# Reading a minibinder interface with an AraC effector-binding domain

The target is an AraC effector-binding domain-containing protein from Methanomicrobia: MSVTEPTVKEVPAQRVLSRRGTGTYGETIPRMIGEVCGALAPRNGRKPAFRAAGPIMTIYHDNEYREQDADLEVALPVAGRVEIEDPTLEIRTLPATRVVSVLYTGPYEGISSAHEAVFGAVRALGLEWTGPAREIYLNDPNRVLEEGLMTEVQYPVA

The starting design is a minibinder of 91 residues: MKKEKTEEILKKFLELFREIQEDEKDNLEEYREELEKLIKEFREATQNEDDIDIWAFMFMLYYIMEAFKEGAAELKRNAKYLAEFLERILQ

Computed backbone of the complex, before any changes:
Amino acid sequence: MSVTEPTVKEVPAQRVLSRRGTGTYGETIPRMIGEVCGALAPRNGRKPAFRAAGPIMTIYHDNEYREQDADLEVALPVAGRVEIEDPTLEIRTLPATRVVSVLYTGPYEGISSAHEAVFGAVRALGLEWTGPAREIYLNDPNRVLEEGLMTEVQYPVA
Amino acid sequence: MKKEKTEEILKKFLELFREIQEDEKDNLEEYREELEKLIKEFREATQNEDDIDIWAFMFMLYYIMEAFKEGAAELKRNAKYLAEFLERILQ
């Protein structure tokens, strides 16, 4: 597994299909992934007018690890005319922001080293952490072994 | 929609997730090997497909495989969510 040198970059605003909820990481994240991605499945033989427009992400609204009641969000960038029937889903804009970013390559269970690297860089650069951290899943676990999984970790900063 | 082979494999998963949810034994470790076999079949059947629901399913499978460390309750919750997802996409 590996973590790249932290970089600072601007990311644009993104329109996302969002599901926010609380719980444990191991239960809540997979449930909300299924809910968000399931919204793109055809209903009664009819495809939705919107489609995935980028990689899906988990957004961690807490500023520390939570054993219970973690405030979590799954967000999928979308394009097209969005009409959602599930009241737990929301269309919202992730605002444009500056981030400190690393690319992590390796199994998902090793991701903490990437968070440590990004947070360390935020502190070393004297930047202000302004928003929730994001894990962005860049490639398909169906096409690569765990050691080749690529995840971008972003911490919004001022 | 999914290829006919892919749908066949997904139906096997759905049945397995339902079995897990209904099984009242304290130790459900025997299901790990069954899941591993189906995951291998699924990867082979879908390696050339680029579909968000396949991606989502694989991601959710990661979590159920991790749930074996956590015990039967978390395993069953993950199986429930996976079954609900499959029911949605297989209609």
């Amino acid at each position: 597994m590996s973590v790249t040198e932290p970089t600072v970059k601007e990311v644009p605003a993104q329109r996302v299909l969002s599901r926010r909820g609380t719980g444990t990481y191991g239960e809540t994240i997979p449930r909300m992934i299924g809910e968000v991605c399931g919204a793109l499945a055809p209903r009664n033989g009819r495809k939705p007018a919107f489609r995935a427009a980028g990689p899906i992400m988990t957004i961690y609204h807490d500023n520390e690890y939570r054993e219970q009641d973690a405030d979590l969000e799954v967000a999928l960038p979308v394009a097209g005319r969005v009409e959602i029937e599930d009241p737990t889903l929301e269309i919202r804009t992730l605002p444009a922001t500056r981030v400190v970013s690393v690319l992590y390559t390796g199994p998902y269970e090793g991701i903490s080293s990437a968070h440590e690297a990004v947070f360390g860089a935020v502190r070393a650069l004297g930047l202000e952490w302004t928003g929730p951290a994001r894990e962005i899943y860049l490639n398909d676990p169906n096409r690569v072994l765990e050691e080749g999984l690529m995840t971008e970790v972003q911490y919004p900063v001022a | 929609m999914k290829k006919e082979k892919t749908e066949e494999i997904l139906k096997k998963f759905l049945e397995l997730f339902r079995e897990i949810q209904e099984d009242e034994k304290d130790n459900l470790e025997e299901y790990r090997e069954e899941l591993e076999k189906l995951i291998k079949e699924f990867r082979e059947a879908t390696q050339n497909e680029d579909d968000i629901d396949i991606w989502a399913f694989m991601f959710m499978l990661y979590y159920i495989m991790e749930a074996f460390k956590e015990g039967a309750a978390e395993l069953k919750r993950n199986a429930k969510y996976l079954a609900e997802f499959l029911e949605r996409i297989l209609q």

The site includes a helical stretch of the target from G26 to L40, a patch around Y108 and Y137, and a loop from N139 to V144. Binder helix 2 meets the loop, helix 4 follows the helical stretch, and helix 3 reaches all three areas. All structures here are computed models, and all binding outcomes are predictions rather than measurements.

Each candidate makes one change to the best design so far, and only improvements are carried forward.

## Helix 4 and the target's helical stretch

Binder N78 hydrogen-bonds to the backbone of target G26. If you are considering ordering N78G, should you expect better or worse binding?

Result: Far worse; predicted binding drops. The candidate has no reliable bound pose. Glycine cannot make the side-chain bond, and its flexibility may also loosen helix 4.

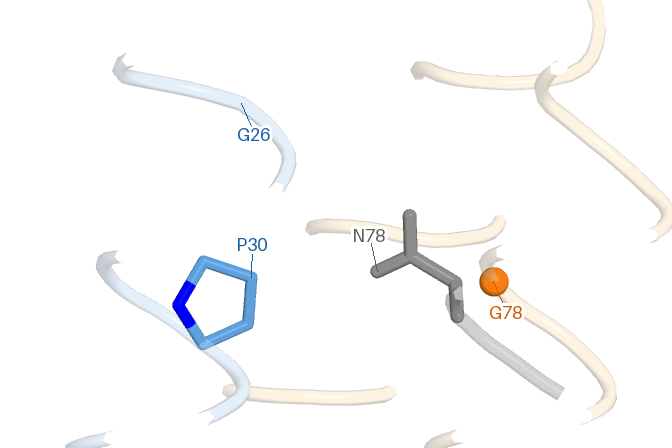
N78G near target G26 and P30, with the old side chain gray, the new residue orange and target residues blue. Dashes in these pictures mark polar contacts in a single prediction; some don't hold up in repeat predictions, and the text doesn't count them.

Binder F85, on helix 4, lies against target G34, C37 and G38. True or false: would F85Q boost predicted affinity?

Result: False; predicted affinity falls steeply, and the binder's placement becomes uncertain. Glycines leave a flat patch on a helix, which a ring probably covers better than polar glutamine does.

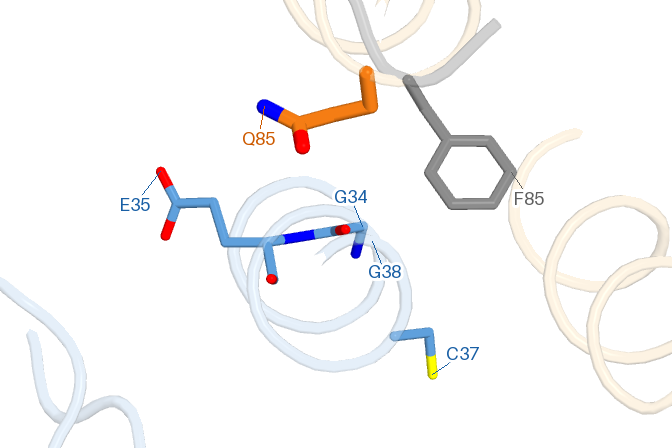
F85Q, laid onto the earlier design's pose, beside target G34, C37 and G38.

## Around the target's N139–V144 loop

Binder W55, on helix 3, nestles among target I56, Y137, D140 and P141 and hydrogen-bonds to the N139 backbone. If you introduce W55N, does modelled binding go down?

Result: Yes, it drops sharply in the model. N55 touches and hydrogen-bonds to target D140 but loses the other contacts. That bond apparently cannot replace a broad nonpolar surface.

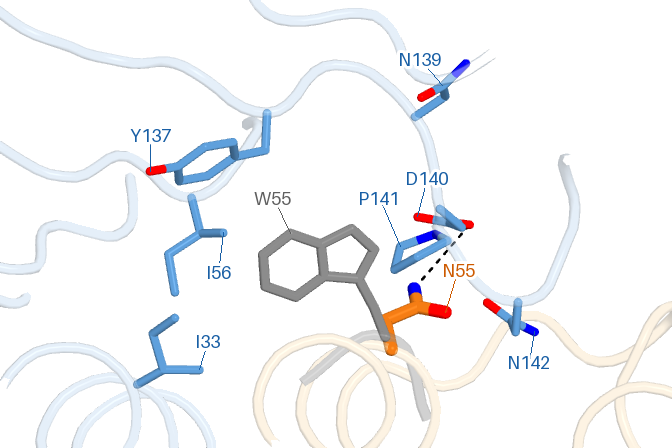
W55N among target I56, Y137, N139, D140 and P141.

Binder Q47, in the loop after helix 2, only grazes target N142 and R143. Is predicted binding preserved, improved or reduced by Q47G?

Result: Greatly reduced, by prediction. The G47 backbone bonds to target R143, while binder F85 and R88 lose some contacts. The local contacts do not explain the drop, though glycine may make the loop too mobile.

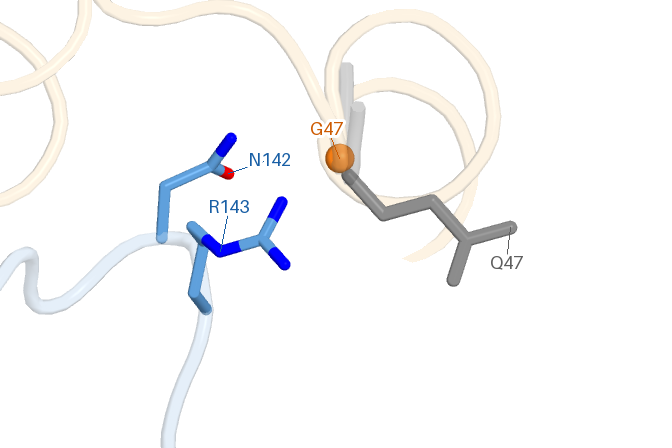
Q47G beside target N142 and R143.

The binder's own R43, on helix 2, hydrogen-bonds to the backbones of target P141 and V144 and rests against N142. What does R43Q do to computed binding?

Result: It weakens computed binding. Q43 merely brushes target P141 and N142, probably because glutamine is too short to make arginine's bonds.

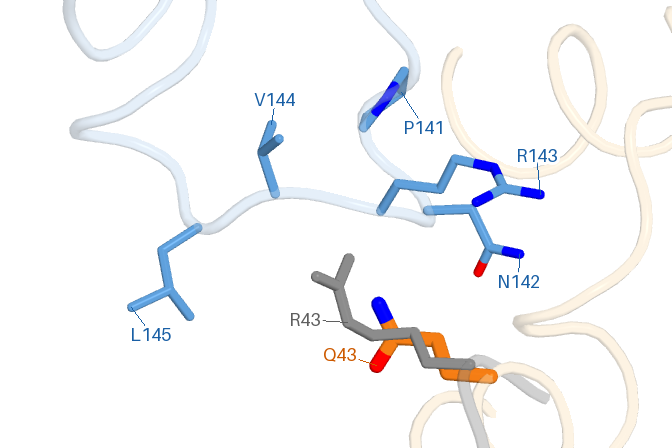
Binder R43Q near target P141, N142 and V144.

R43M replaces the same loop-binding arginine with a nonpolar side chain. Would you expect this candidate to bind better or worse than the best design so far?

Result: Much worse, in the prediction. M43 still touches target N142 but makes no hydrogen bonds. Both replacements suggest that this position needs hydrogen-bond donors with a long reach.

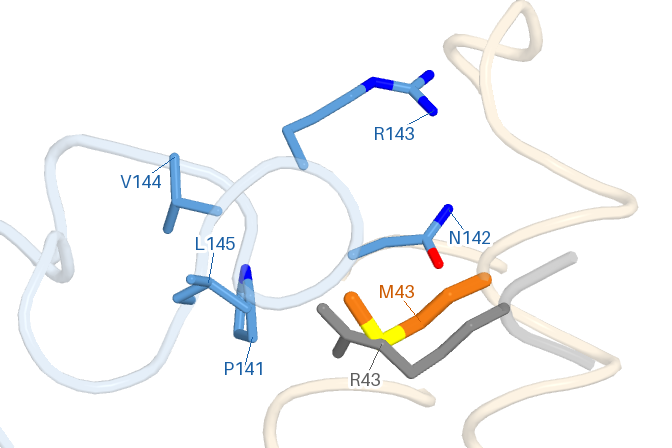
Binder R43M near target P141, N142 and V144.

## Along helices 3 and 4

Binder I89, on helix 4, makes only glancing contact with target A41. True or false: would I89W raise predicted affinity?

Result: False; predicted affinity goes far down. W89 finds no lasting partner. Binder I52 and W55 gain contacts while F85 and R88 lose some, so the bulky ring may shift how the helices sit.

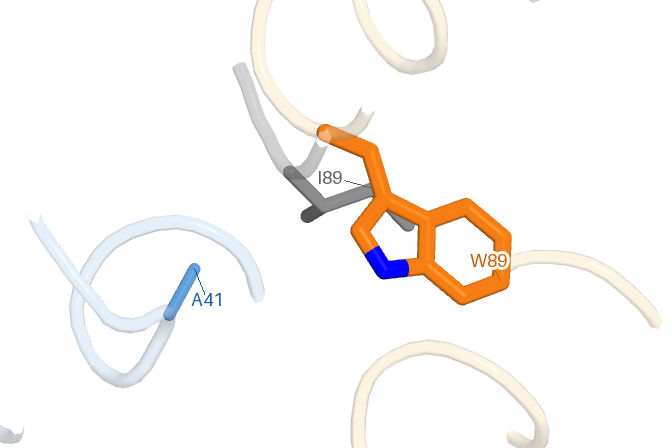
I89W beside target A41.

Binder M60, on helix 3, presses against target P30 and G34. Does modelled binding go down with M60S?

Result: Yes, modelled binding drops heavily, and no dependable pose emerges. Small, polar serine probably leaves a gap where methionine meets the target helix.

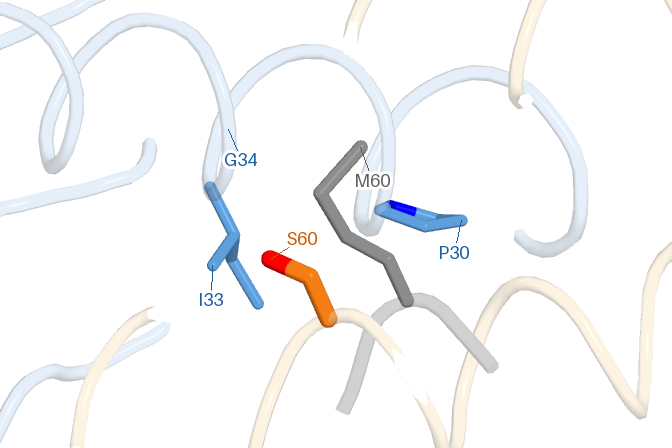
M60S near target P30, I33 and G34.

Binder F59, on helix 3, fits against target I33, Y108 and Y137. Does F59Y preserve, improve or reduce predicted binding?

Result: Predicted binding is greatly reduced. Y59 touches the same residues, so the contacts do not explain the loss. One possibility is the cost of burying a hydroxyl without a hydrogen-bond partner.

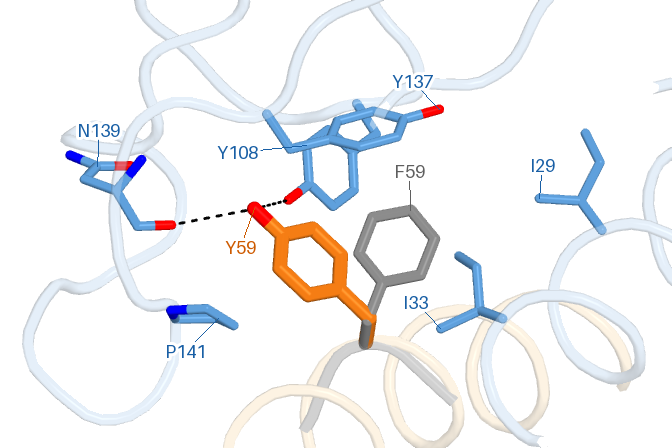
F59Y among target I33, Y108 and Y137.

F85L puts leucine in place of the binder ring covering target G34, C37 and G38. What does it do to computed binding?

Result: It severely weakens computed binding, leaving no trustworthy pose. Leucine is nonpolar, so hydrophobicity alone seems insufficient here; the ring's size or flatness may matter.

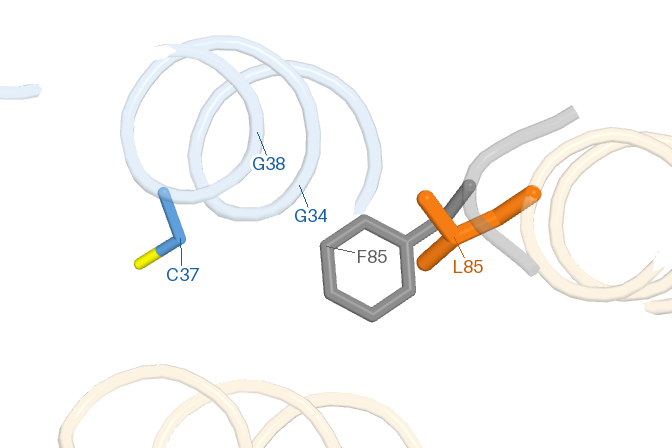
F85L beside target G34, C37 and G38.

Binder Y81, on helix 4, hydrogen-bonds to target E27 and leans on both E27 and R31. Before ordering Y81F, would you predict better or worse binding?

Result: Far worse; predicted binding drops, and the model cannot place the binder reliably. Only the hydroxyl is removed, which suggests that its bond to target E27 is important.

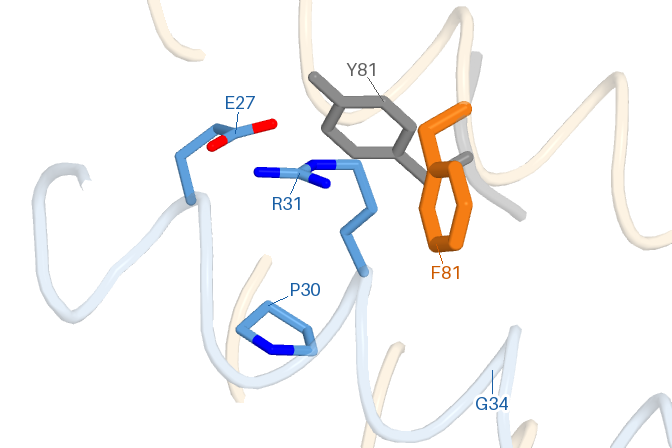
Y81F near target E27 and R31.

Binder Y62, on helix 3, touches target Y108 and hydrogen-bonds to the backbone and side chain of E109. True or false: would Y62K boost predicted affinity?

Result: False; predicted affinity stays about level. K62 still touches target Y108 and forms a salt bridge with E146, which may offset the lost bonds. The best design so far keeps Y62.

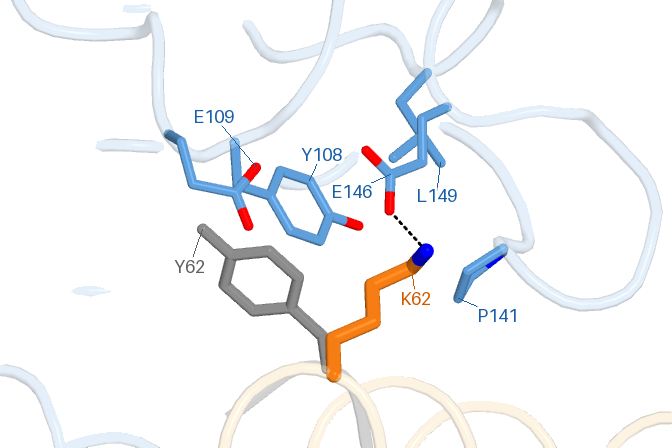
Y62K with target Y108, E109 and E146.

Next door, binder Y63 covers target G26, I29 and P30. If you introduce Y63R, does modelled binding go down?

Result: Yes, modelled binding falls a long way, with no convincing bound arrangement. Charged, flexible arginine is probably a poor match for this largely nonpolar patch.

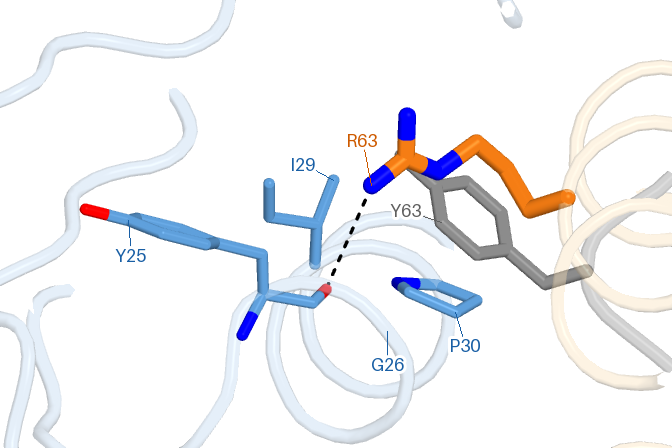
Y63R near target G26, I29 and P30.

## The pocket by target I56 and Y137

Binder W55 contacts target I56, Y137, D140 and P141, with a hydrogen bond to the N139 backbone. Is predicted binding preserved, improved or reduced following W55F?

Result: Predicted binding is improved, and this candidate becomes the best design so far. F55 keeps the packing partners without the hydrogen bond. That bond appears dispensable, and the smaller ring may fit more comfortably.

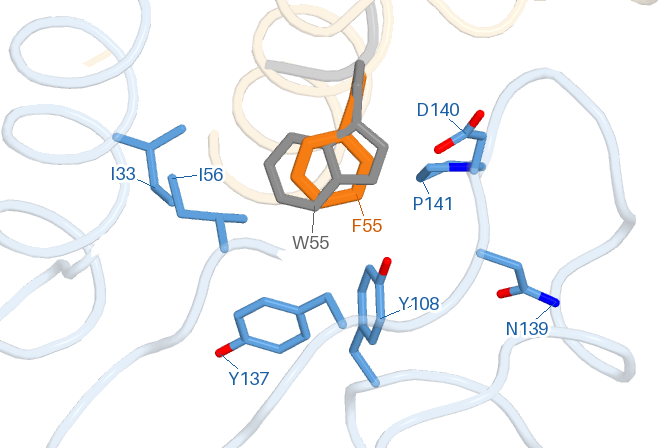
W55F among target I56, Y137, N139, D140 and P141.

Binder F55 now sits against target I56, Y137, D140 and P141. What does F55L do to computed binding?

Result: It greatly weakens computed binding, so F55 stays. L55 loses target I56 and Y137. Binder F59 picks up target I56 and P141, but binder M60, Y63 and F85 each lose some contact. As with asparagine, the likely problem is an underfilled pocket.

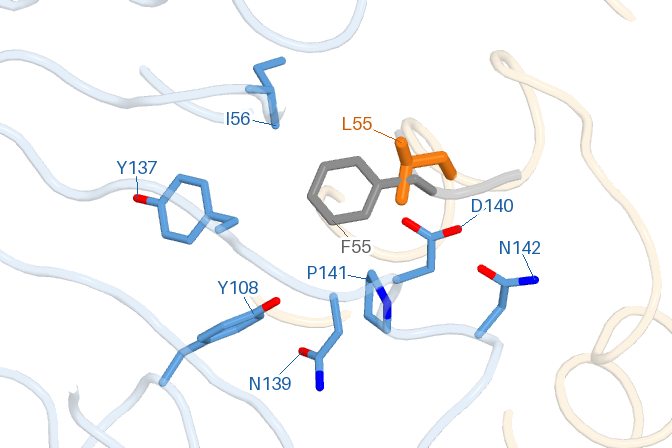
F55L among target I56, Y137, D140 and P141.

## The binder's loop and the face of helix 4

Binder D50, in the loop before helix 3, lightly touches target D140 and R143. If you order D50P, should you expect better or worse binding?

Result: Far worse, according to the prediction. P50 makes the same faint contacts, while binder F59 gains target I29 and binder R77 loses target E27. These shifts offer no clear explanation, though proline may force an unfavorable loop shape.

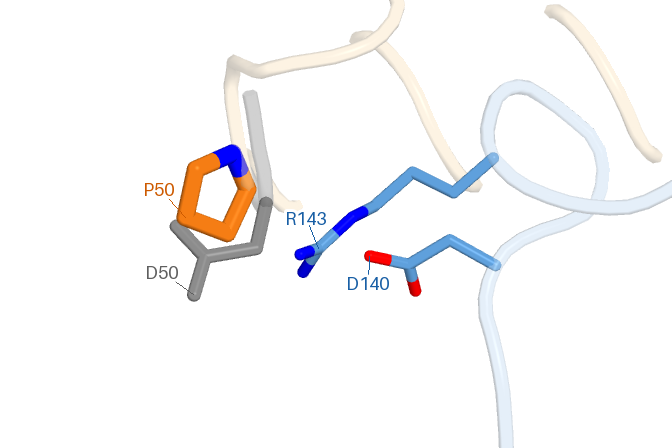
D50P beside target D140 and R143.

F85M puts a flexible, nonpolar chain where the binder's ring meets the patch around target G34 and G38. True or false: would it raise predicted affinity?

Result: False; predicted affinity plunges, and the pose is unresolved. Together with glutamine and leucine, methionine points to a need for a flat aromatic face here.

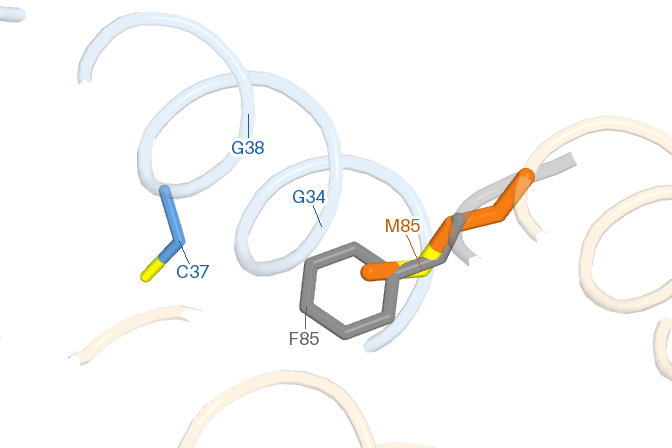
F85M beside target G34, C37 and G38.

D50S places a small, neutral side chain where the binder's aspartate skims target D140 and R143. Does modelled binding go down?

Result: No, modelled binding goes up, and the change is kept. S50 hydrogen-bonds to target D140 and settles against D140 and R143. Elsewhere, binder T46, F59 and Y62 gain contacts, while Y63 and F85 lose some. Removing a negative charge near target D140 may help, but proline removes it too, so serine's hydroxyl or backbone freedom probably matters as well.

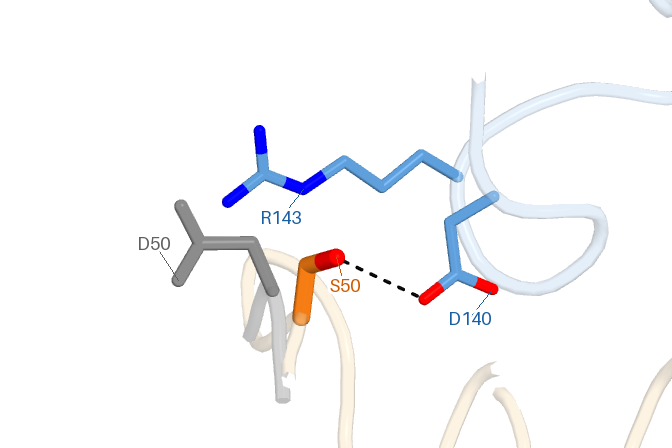
D50S beside target D140 and R143.

## The whole interface

The overall best design carries W55F and D50S and is predicted to bind far better than the start, with a confidently modelled interface: MKKEKTEEILKKFLELFREIQEDEKDNLEEYREELEKLIKEFREATQNESDIDIFAFMFMLYYIMEAFKEGAAELKRNAKYLAEFLERILQ

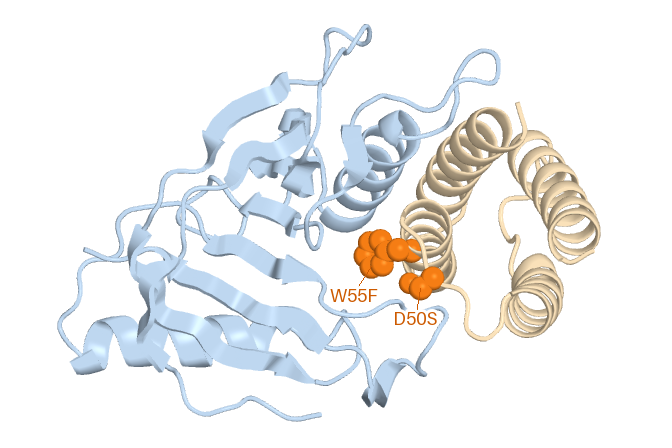
The final complex, with the target pale blue, the binder pale orange and the changed side chains S50 and F55 as orange spheres.

The predictions favor a closely fitted, largely aromatic binder face. On helix 3, that means F55 by target I56 and Y137, F59 by target I33 and Y108, and M60 and Y63 around target P30. On helix 4, F85 over target G34 outperforms every replacement tried.

Around this core, they favor specific polar groups: binder R43 reaching the target's P141 backbone, S50 bonding to target D140, and Y81 bonding to target E27. Binder N78 is preferred to glycine, although its starting bond is absent from the final model. Position 62 accepts tyrosine or lysine.

The predictions argue against smaller nonaromatic or charged replacements in the core, a hydroxyl at binder position 59, and glutamine or methionine at 43. Even positions with little target contact need care, since glycine at 47, proline at 50 and tryptophan at 89 each carry a large predicted cost.